Engineer: What is the target?

Analyst: A RelE/ParE family toxin from a type II toxin-antitoxin system in Actinomycetes, possibly just one domain of it. The site spans a strand near its N-terminus and the helices that follow.

Engineer: The target sequence is: MRDYQTVLTAAALRSLRSVPPRVAEPLVAFIFGSLADAPRRRGKPLQRELEGRWSARRGDYRIVYRLDEDTKTMCLLKIDHRADMYRPR

The starting binder, a nanobody, is: EVQLLESGGGLVQPGGSLRLSCAASGRTSSITQMAWFRQAPGKERELVSEITLFDVTQYADSVKGRFTISRDNSKNTLYLQMNSLKPEDTAVYYCNAVALINDDTYLYWGQGTLVTVSS

In silico complex, binder last:
């Protein structure tokens, strides 16, 4: 079953609120559903300066998150549109 | 900053129904999602259902088709309609809310309401 409760940062919430509802709703369904059900299987661990963080894709968006095993939470750190070439920390 | 108060628990026979309520007060405009969790004796707390941004809902596989989460934003109240109850649904049910206050994320929990499914 689902192991992690998904929580948002302010940055992730702003990203979700900046897109039209038709784009945001399927993204939220993926994040809180399929991704939360298997965040290690559906995402990839990031390397080097971003070690400890994870990344998953849904459509034109990349979701960056971390997993906290002590609290069993998946914390969404940011959501980027794929057209952004830069990946800040 | 957010207070949650559950009600509606009780004793019910297998196959019966209950409706749980969770009244939210305080900084309710800061809430980004609400959920029901449950904890049976000797077991870890588990997510039962949640309602998120844009009213997107999720359910644990064990309750799909039997439980329905909903909310009334005018009353700041979360509901869980529980139908076709089974003895394995016996647990303390907790209301949970996640809020963003001053750019920080906070989790709030109610006190719990006991549901017992037994003959």
């Amino acid at each position: 079953m689902r192991d992690y409760q998904t929580v948002l940062t302010a940055a992730a919430l702003r990203s979700l609120r900046s897109v039209p509802p038709r784009v945001a709703e399927p993204l939220v369904a993926f994040i809180f559903g399929s991704l939360a059900d298997a965040p290690r299987r559906r995402g990839k661990p990031l390397q080097r300066e971003l070690e400890g963080r994870w990344s998953a894709r849904r459509g034109d968006y990349r979701i960056v998150y971390r997993l906290d095993e002590d609290t069993k939470t998946m914390c969404l750190l940011k959501i980027d549109h794929r057209a952004d070439m830069y990946r800040p920390r | 900053e957010v207070q949650l108060l559950e009600s509606g628990g009780g004793l019910v026979q297998p196959g019966g129904s209950l409706r749980l309520s969770c009244a939210a007060s305080g900084r309710t405009s800061s809430i980004t999602q609400m959920a029901w969790f449950r904890q049976a004796p000797g077991k870890e707390r588990e997510l039962v259902s949640e309602i998120t941004l844009f009213d997107v809902t999720q359910y644990a596989d064990s309750v799909k088709g039997r439980f329905t989460i909903s909310r009334d934003n005018s009353k700041n109240t979360l509901y869980l309609q529980m139908n076709s109850l089974k003895p394995e649904d016996t647990a303390v049910y907790y209301c949970n809310a996640v809020a963003l206050i001053n750019d920080d994320t906070y989790l709030y929990w109610g006190q719990g309401t006991l549901v017992t499914v037994s003959s």

Analyst: Numbering runs sequentially along each chain, without an antibody scheme. Every structure and outcome here is a computed prediction, with no binding measurements behind it.

Engineer: In the binder's CDR3, N96 hydrogen-bonds to target Q5, and L100 rests against target T9 and L13. What happens with N to P at position 96 and L to Q at position 100?

Analyst: Predicted binding gets much weaker, with no reliable pose. Proline cannot reproduce the amide's hydrogen bond, and glutamine puts a polar group beside a leucine, so either could be responsible.

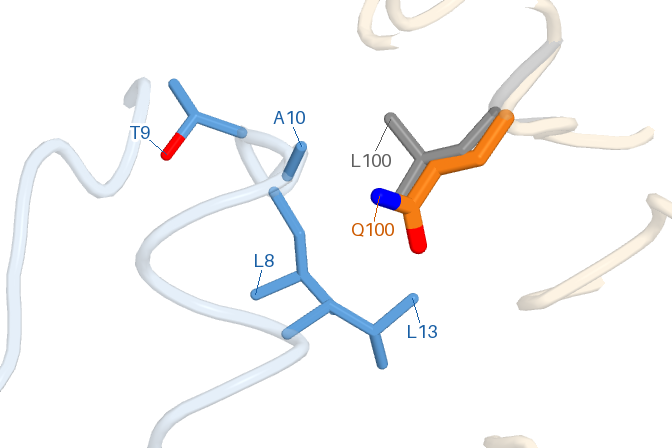
L to Q at binder position 100, laid onto the earlier pose near target T9 and L13, with the old side chain gray, the new one orange and target residues blue. Each close-up shows one of several predicted models, with close polar atoms joined by dashes; only those that persist from model to model count as bonds in the text.

Engineer: How is the favourability of binding affected by N to T at position 96 alone, changing the partner of target Q5?

Analyst: It drops sharply in the prediction, and the binder's placement becomes uncertain. Threonine can hydrogen-bond, but its shorter, branched side chain may not reach Q5.

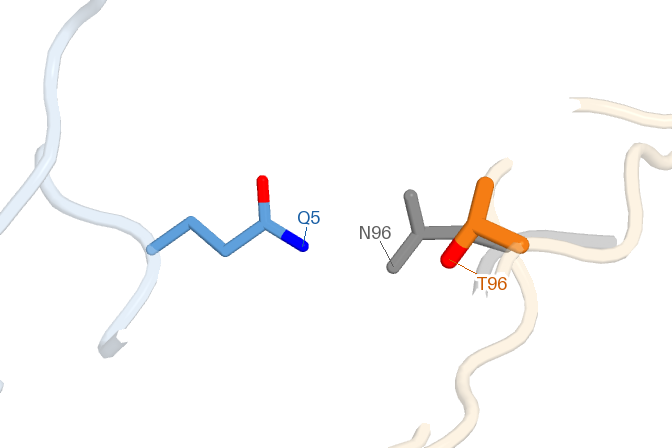
N to T at binder position 96, beside target Q5.

Engineer: Does N to P at position 96, that same Q5 contact, leave binding unchanged when made by itself?

Analyst: No, predicted binding falls steeply, again without a trustworthy pose. Proline probably costs the hydrogen bond and may distort the backbone. It suffices to explain the earlier double mutation, leaving the effect of glutamine at 100 unknown.

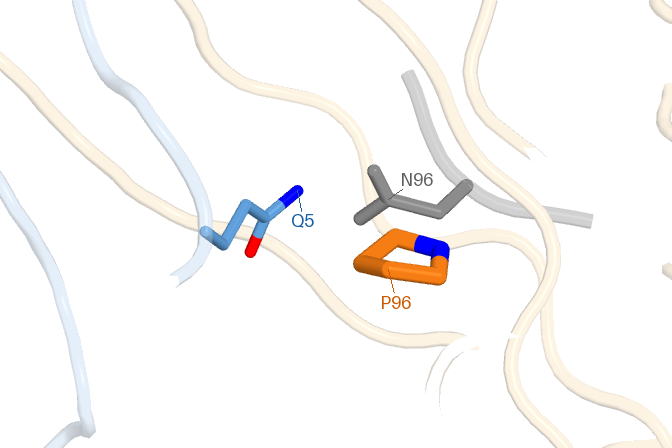
N to P at binder position 96, beside target Q5.

Engineer: Binder F54, in CDR2, lies against target A24 and E25. Binder T105, in CDR3, touches target V7 and hydrogen-bonds to the L8 backbone. Describe the effect of F to S at position 54 with T to D at position 105.

Analyst: Predicted affinity falls a long way, and no dependable complex emerges. Serine gives up a broad aromatic surface, while aspartate brings charge beside a valine. Both plausibly hurt.

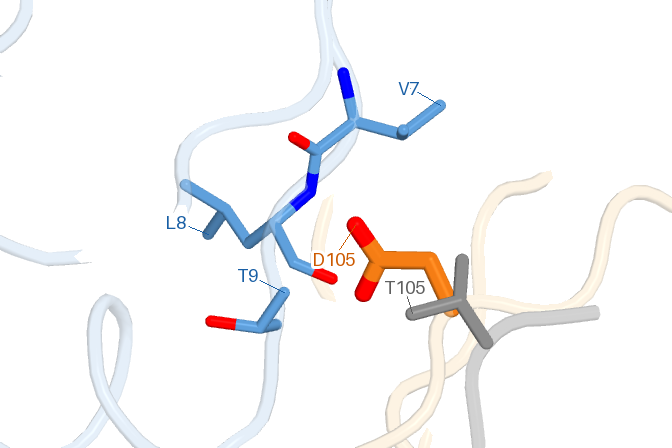
T to D at binder position 105, laid onto the earlier pose near target V7, L8 and T9.

Engineer: Binder D103, in CDR3, sits against target A10. With D to E at position 103, would you call the binder stronger or weaker?

Analyst: Neither; it is predicted to be comparable. The longer glutamate keeps A10 and reaches target R14 for a salt bridge, while binder L47 loses contact with target R2. Exposed salt bridges often add little, which may apply here. The starting design remains the current lead.

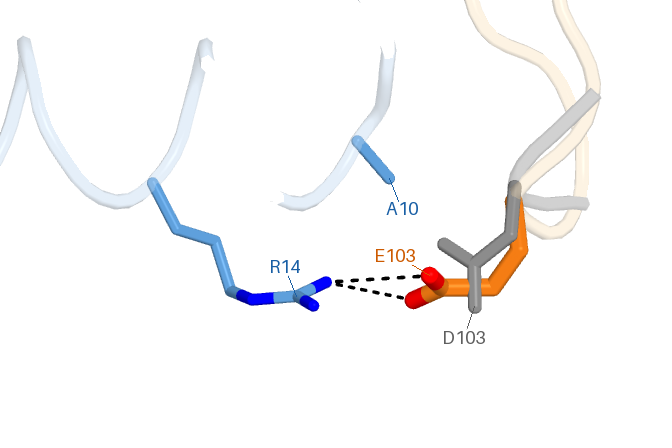
D to E at binder position 103, near target A10 and R14.

Engineer: Binder Q33, in CDR1, hydrogen-bonds to the target's T6 backbone and leans on F32. Might Q to S at position 33, with L to M at position 100 beside target T9 and L13, bind better or more poorly?

Analyst: Far poorer binding is expected, with no credible pose. Serine is probably too short to span glutamine's contacts, though the more flexible methionine could share the blame.

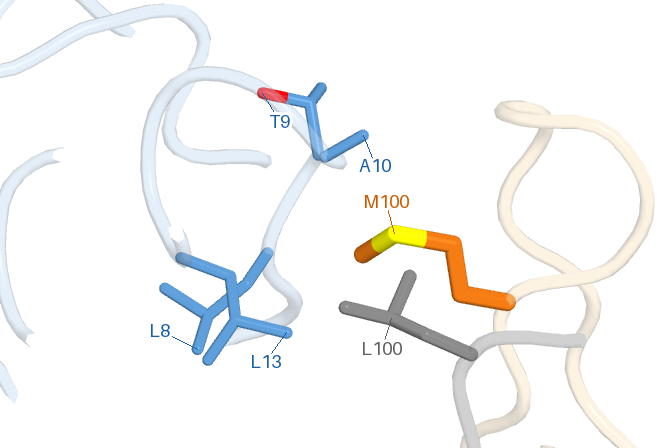
L to M at binder position 100, near target T9 and L13.

Engineer: Binder L107, in CDR3, only grazes target Q5 and V7. What happens with L to I at position 107?

Analyst: Predicted binding improves, and this variant becomes the current lead. Isoleucine brushes the same residues plus target T73, which hardly explains the gain. Its branching favours extended backbones, so it might steady the loop's base.

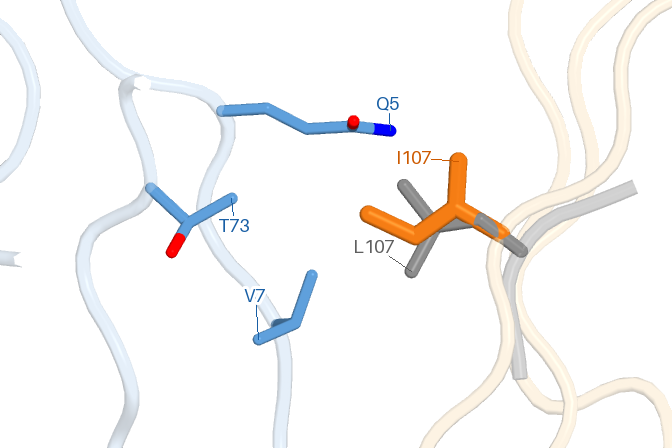
L to I at binder position 107, near target Q5, V7 and T73.

Engineer: In the current lead's CDR2, L53 nestles against target L8, L13 and L16, and V56 against E25, V28 and A29. How is favourability affected by L to Q at position 53 and V to I at position 56?

Analyst: It goes far down in the model, and the pose is unresolved. I suspect the glutamine, since burying an amide among leucines is costly, but the mutations aren't separated here.

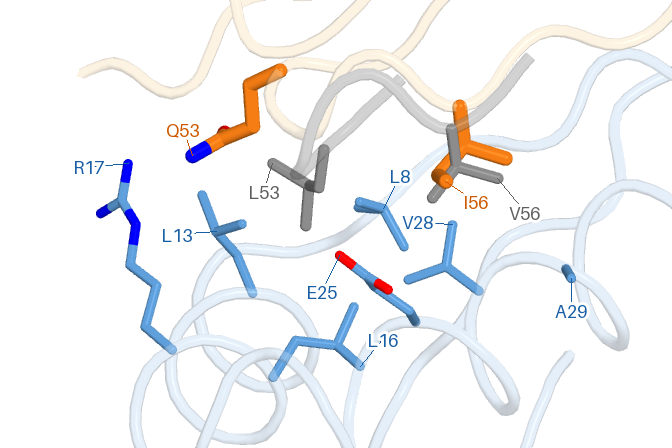
L to Q at binder position 53 and V to I at 56, near target L8, L13, L16, V28 and A29.

Engineer: Binder V98, in CDR3, contacts target V7. Does V to Q at position 98 leave binding unchanged?

Analyst: Yes, essentially unchanged in the prediction. Glutamine keeps V7 and hydrogen-bonds to the target's T6 backbone, while binder E50 gains contact with target F32 and binder L100 with A10. The cost of stripping water from the amide may cancel these gains. Valine stays.

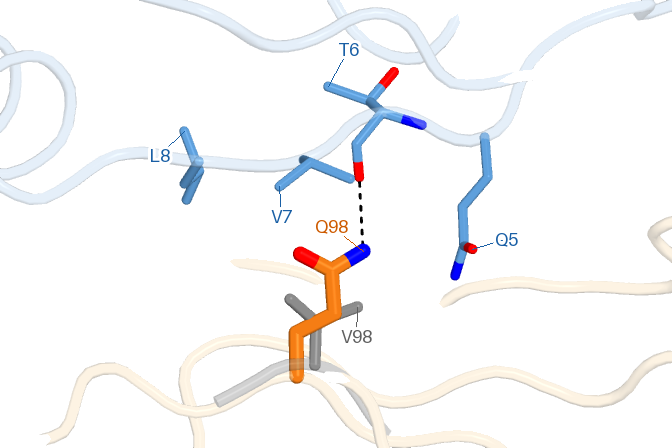
V to Q at binder position 98, near target T6 and V7.

Engineer: Describe the effect of N to G at position 96 and L to G at position 100, the residues meeting target Q5, and T9 and L13, respectively.

Analyst: Predicted affinity plunges, and the binder has no clear placement. Glycine removes both side chains and probably loosens CDR3 as well.

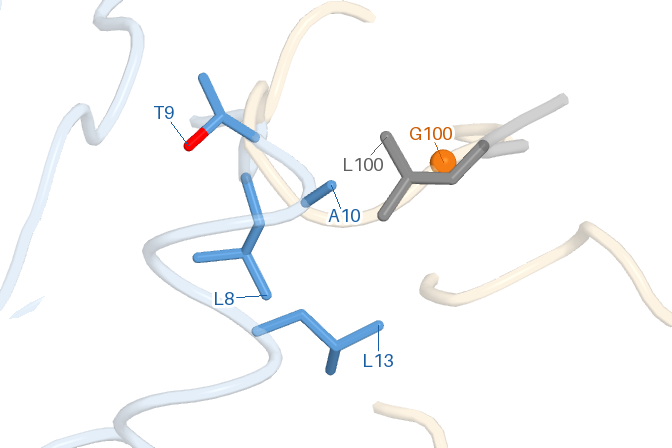
L to G at binder position 100, laid onto the earlier pose near target T9 and L13.

Engineer: Binder Q33 and Q58 both touch target F32, and hydrogen-bond to the backbones of T6 and A29, respectively. Is the binder stronger or weaker with Q to W at position 33 and Q to G at position 58?

Analyst: Much weaker, by prediction, with no convincing pose. Tryptophan may crowd the target strand, while glycine leaves no side chain to meet F32.

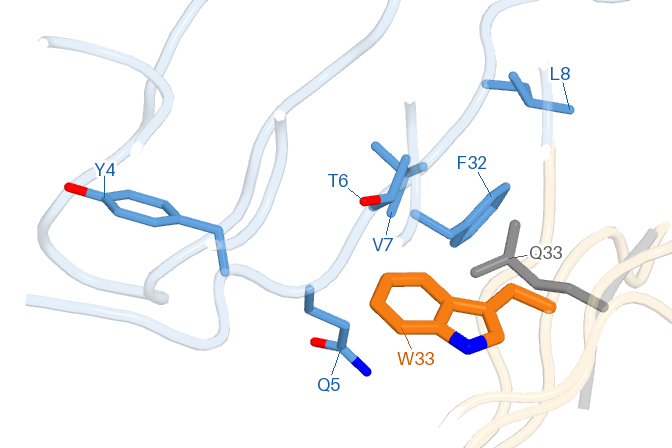
Q to W at binder position 33, near target T6 and F32.

Engineer: Binder V56 covers target E25, V28 and A29, and binder N96 pairs with Q5. Might V to K at position 56 with N to L at position 96 bind better or more poorly?

Analyst: Much poorer binding is expected, and the pose is unreliable. Leucine roughly matches asparagine's size but cannot make its hydrogen bond. Lysine may also suit V28 and A29 badly, despite the acidic E25 nearby.

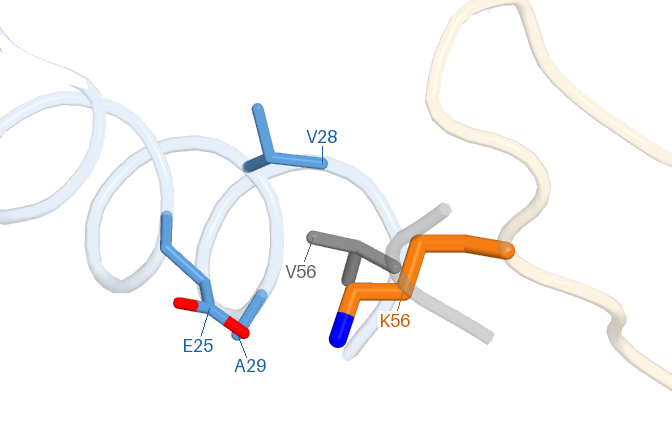
V to K at binder position 56, near target E25, V28 and A29.

Engineer: Back at the glutamines flanking target F32, what happens with Q to M at position 33 and Q to N at position 58?

Analyst: Modelled binding gets far weaker, without a settled pose. Methionine lacks the amide that bonds to target T6, and asparagine shortens the reach toward A29. Either could matter.

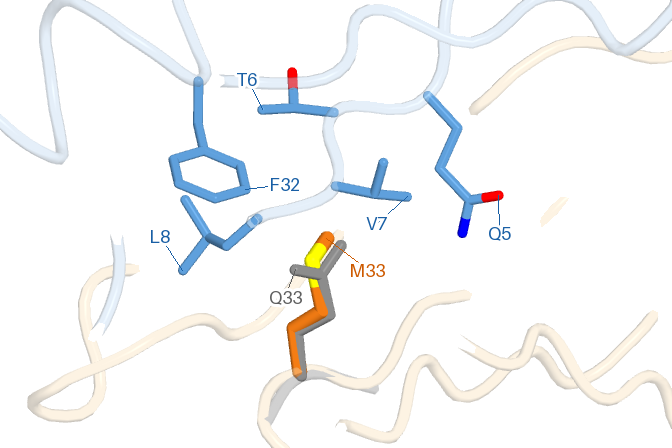
Q to M at binder position 33, near target T6 and F32.

Engineer: Binder L53 meets target L8, L13 and L16, and binder L100 meets T9 and L13. How is favourability affected by L to M at position 53 and L to T at position 100?

Analyst: It goes down in the prediction. Methionine keeps L8 and L13 but loses L16. Threonine trades its predecessor's contacts for A10 and a hydrogen bond to the L8 backbone. Binder Q58 loses its bond to A29, and binder T32, E50 and T52 gain contacts. Thinner coverage of the target's leucines may outweigh the additions.

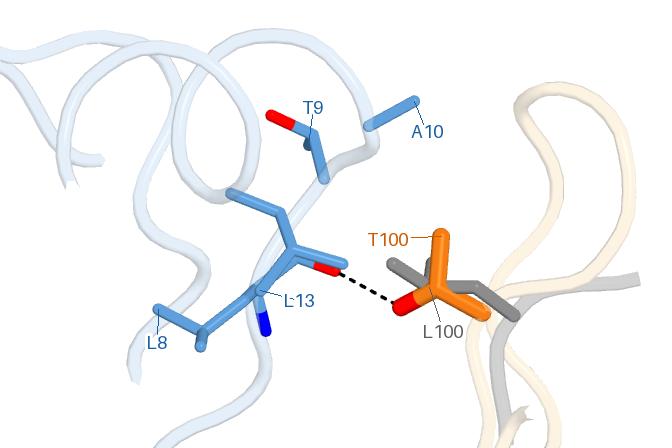
L to T at binder position 100, near target L8, T9, A10 and L13.

Engineer: Binder T52, in CDR2, touches target F32. Does T to S at position 52, with L to R at position 53 in the target's leucine patch, leave binding unchanged?

Analyst: No, predicted binding drops heavily, and the complex is poorly defined. Burying arginine's charge among leucines is the likelier problem, although serine also gives up a methyl group near F32.

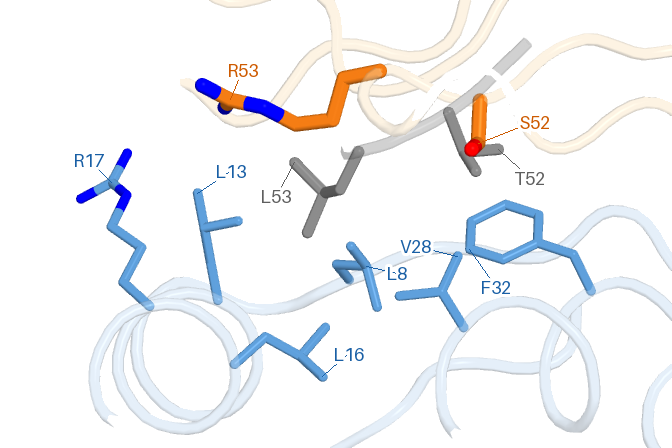
L to R at binder position 53 and T to S at 52, near target L8, L13, L16 and F32.

Engineer: Binder V56 lies on target E25, V28 and A29, and binder D103 on A10. Describe the effect of V to I at position 56 with D to E at position 103.

Analyst: Predicted affinity rises, and both mutations enter the current lead. Isoleucine keeps valine's partners, and glutamate swaps A10 for a salt bridge with target R14. Binder Q33 gains a hydrogen bond to the L8 backbone, E50 reaches F32 and L53 reaches V28, while Q58 and T105 lose their bonds to the target backbone.

Glutamate alone was neutral in the starting design, so fuller packing by isoleucine may contribute, though that isn't isolated. Its acceptance here also points to glutamine at 53 as the trouble in their earlier pairing.

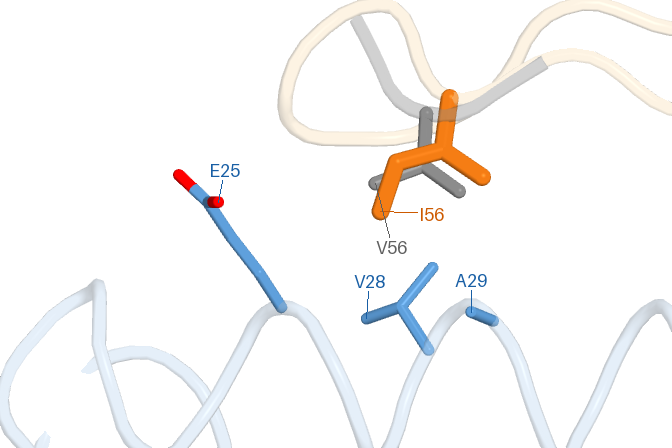
V to I at binder position 56, near target E25, V28 and A29.

Engineer: Binder T52 touches target F32, and binder L100 now touches T9, A10 and L13. Is the binder stronger or weaker with T to V at position 52 and L to I at position 100?

Analyst: Stronger, by prediction, and both join the current lead. Valine keeps F32, and isoleucine adds target L8 to leucine's partners. Binder E103 regains A10 and T105 its bond to L8, while Q33 loses its L8 bond and E50 its F32 contact. A methyl replacing a hydroxyl may suit the aromatic ring, and isoleucine may fit more snugly, but the credit can't be divided.

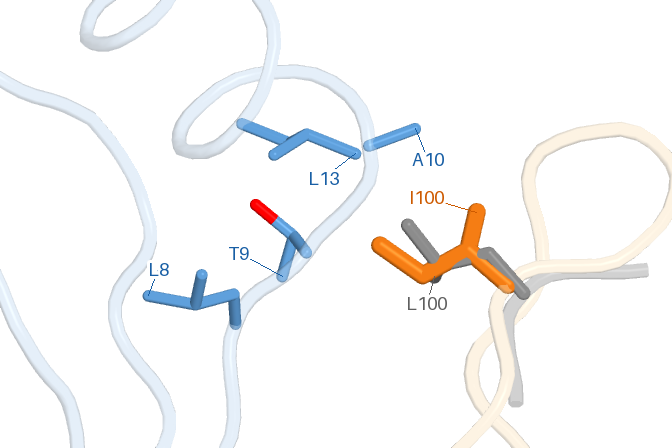
L to I at binder position 100, near target L8, T9, A10 and L13.

Engineer: Binder Q33 still holds the target's T6 backbone and F32, and binder I107 skims Q5, V7 and T73. Might Q to L at position 33 with I to M at position 107 bind better or more poorly?

Analyst: Far poorer binding is expected. Leucine keeps F32 but loses the hydrogen bond, methionine settles against Q5, and binder L53 loses target L13. Leaving that backbone group unpaired is a plausible cost, though losing isoleucine could also matter.

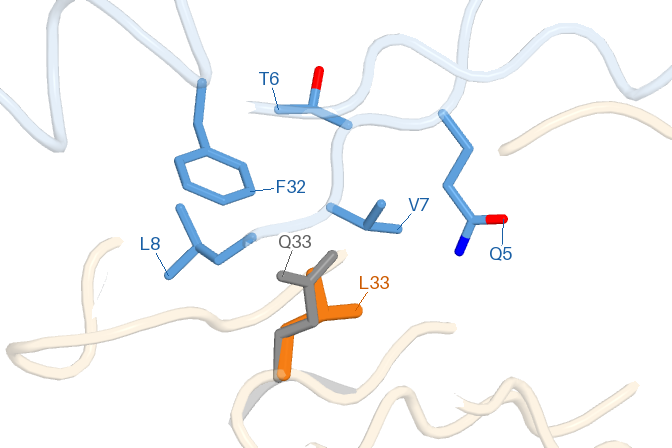
Q to L at binder position 33, near target T6 and F32.

Engineer: Binder Q58 also still touches target F32. What happens with Q to K at position 33, the T6 and F32 contact, and Q to N at position 58?

Analyst: Predicted binding gets weaker. Lysine keeps the T6 hydrogen bond but leaves F32, asparagine trades packing on F32 for a bond to its backbone, and binder I107 gains firmer contact with Q5. Uncovering F32 may explain the decline.

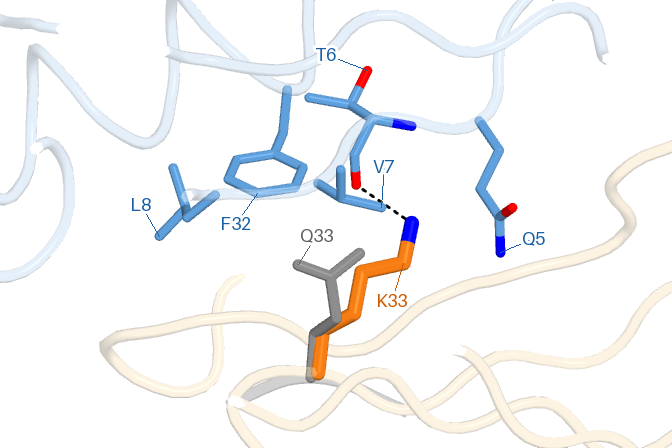
Q to K at binder position 33, near target T6 and F32.

Engineer: Which design is best overall?

Analyst: The one carrying T to V at position 52, V to I at 56, L to I at 100, D to E at 103 and L to I at 107. It is predicted to bind far better than the start, with a confidently modelled interface.

Its sequence is: EVQLLESGGGLVQPGGSLRLSCAASGRTSSITQMAWFRQAPGKERELVSEIVLFDITQYADSVKGRFTISRDNSKNTLYLQMNSLKPEDTAVYYCNAVAIINEDTYIYWGQGTLVTVSS

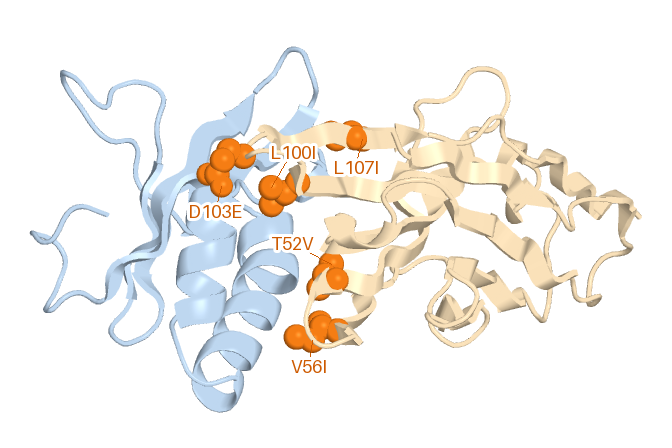
The final complex, with the target pale blue, the binder pale orange and side chains that differ from the start as orange spheres.

Engineer: What does this target want from a binder?

Analyst: The predictions favour hydrophobic cover on its helices and well-placed polar groups along its strand. Binder L53 and I100 cover target L8 and L13, F54 and I56 cover the helix around V28, and V52 and Q58 meet F32. Along the strand, they favour asparagine at 96 for Q5, glutamine at 33 for the T6 backbone and F32, and threonine at 105 for V7 and the L8 backbone. Position 107 prefers isoleucine to leucine, 98 accepts valine or glutamine, and glutamate at 103 reaches R14 with little predicted benefit alone.

They argue against replacing N96 and, less directly because those mutations came in pairs, against replacing Q33, putting polar or charged residues at 53, or shrinking 54 and 100. The predicted gains come from conservative swaps that keep the polar anchors in place.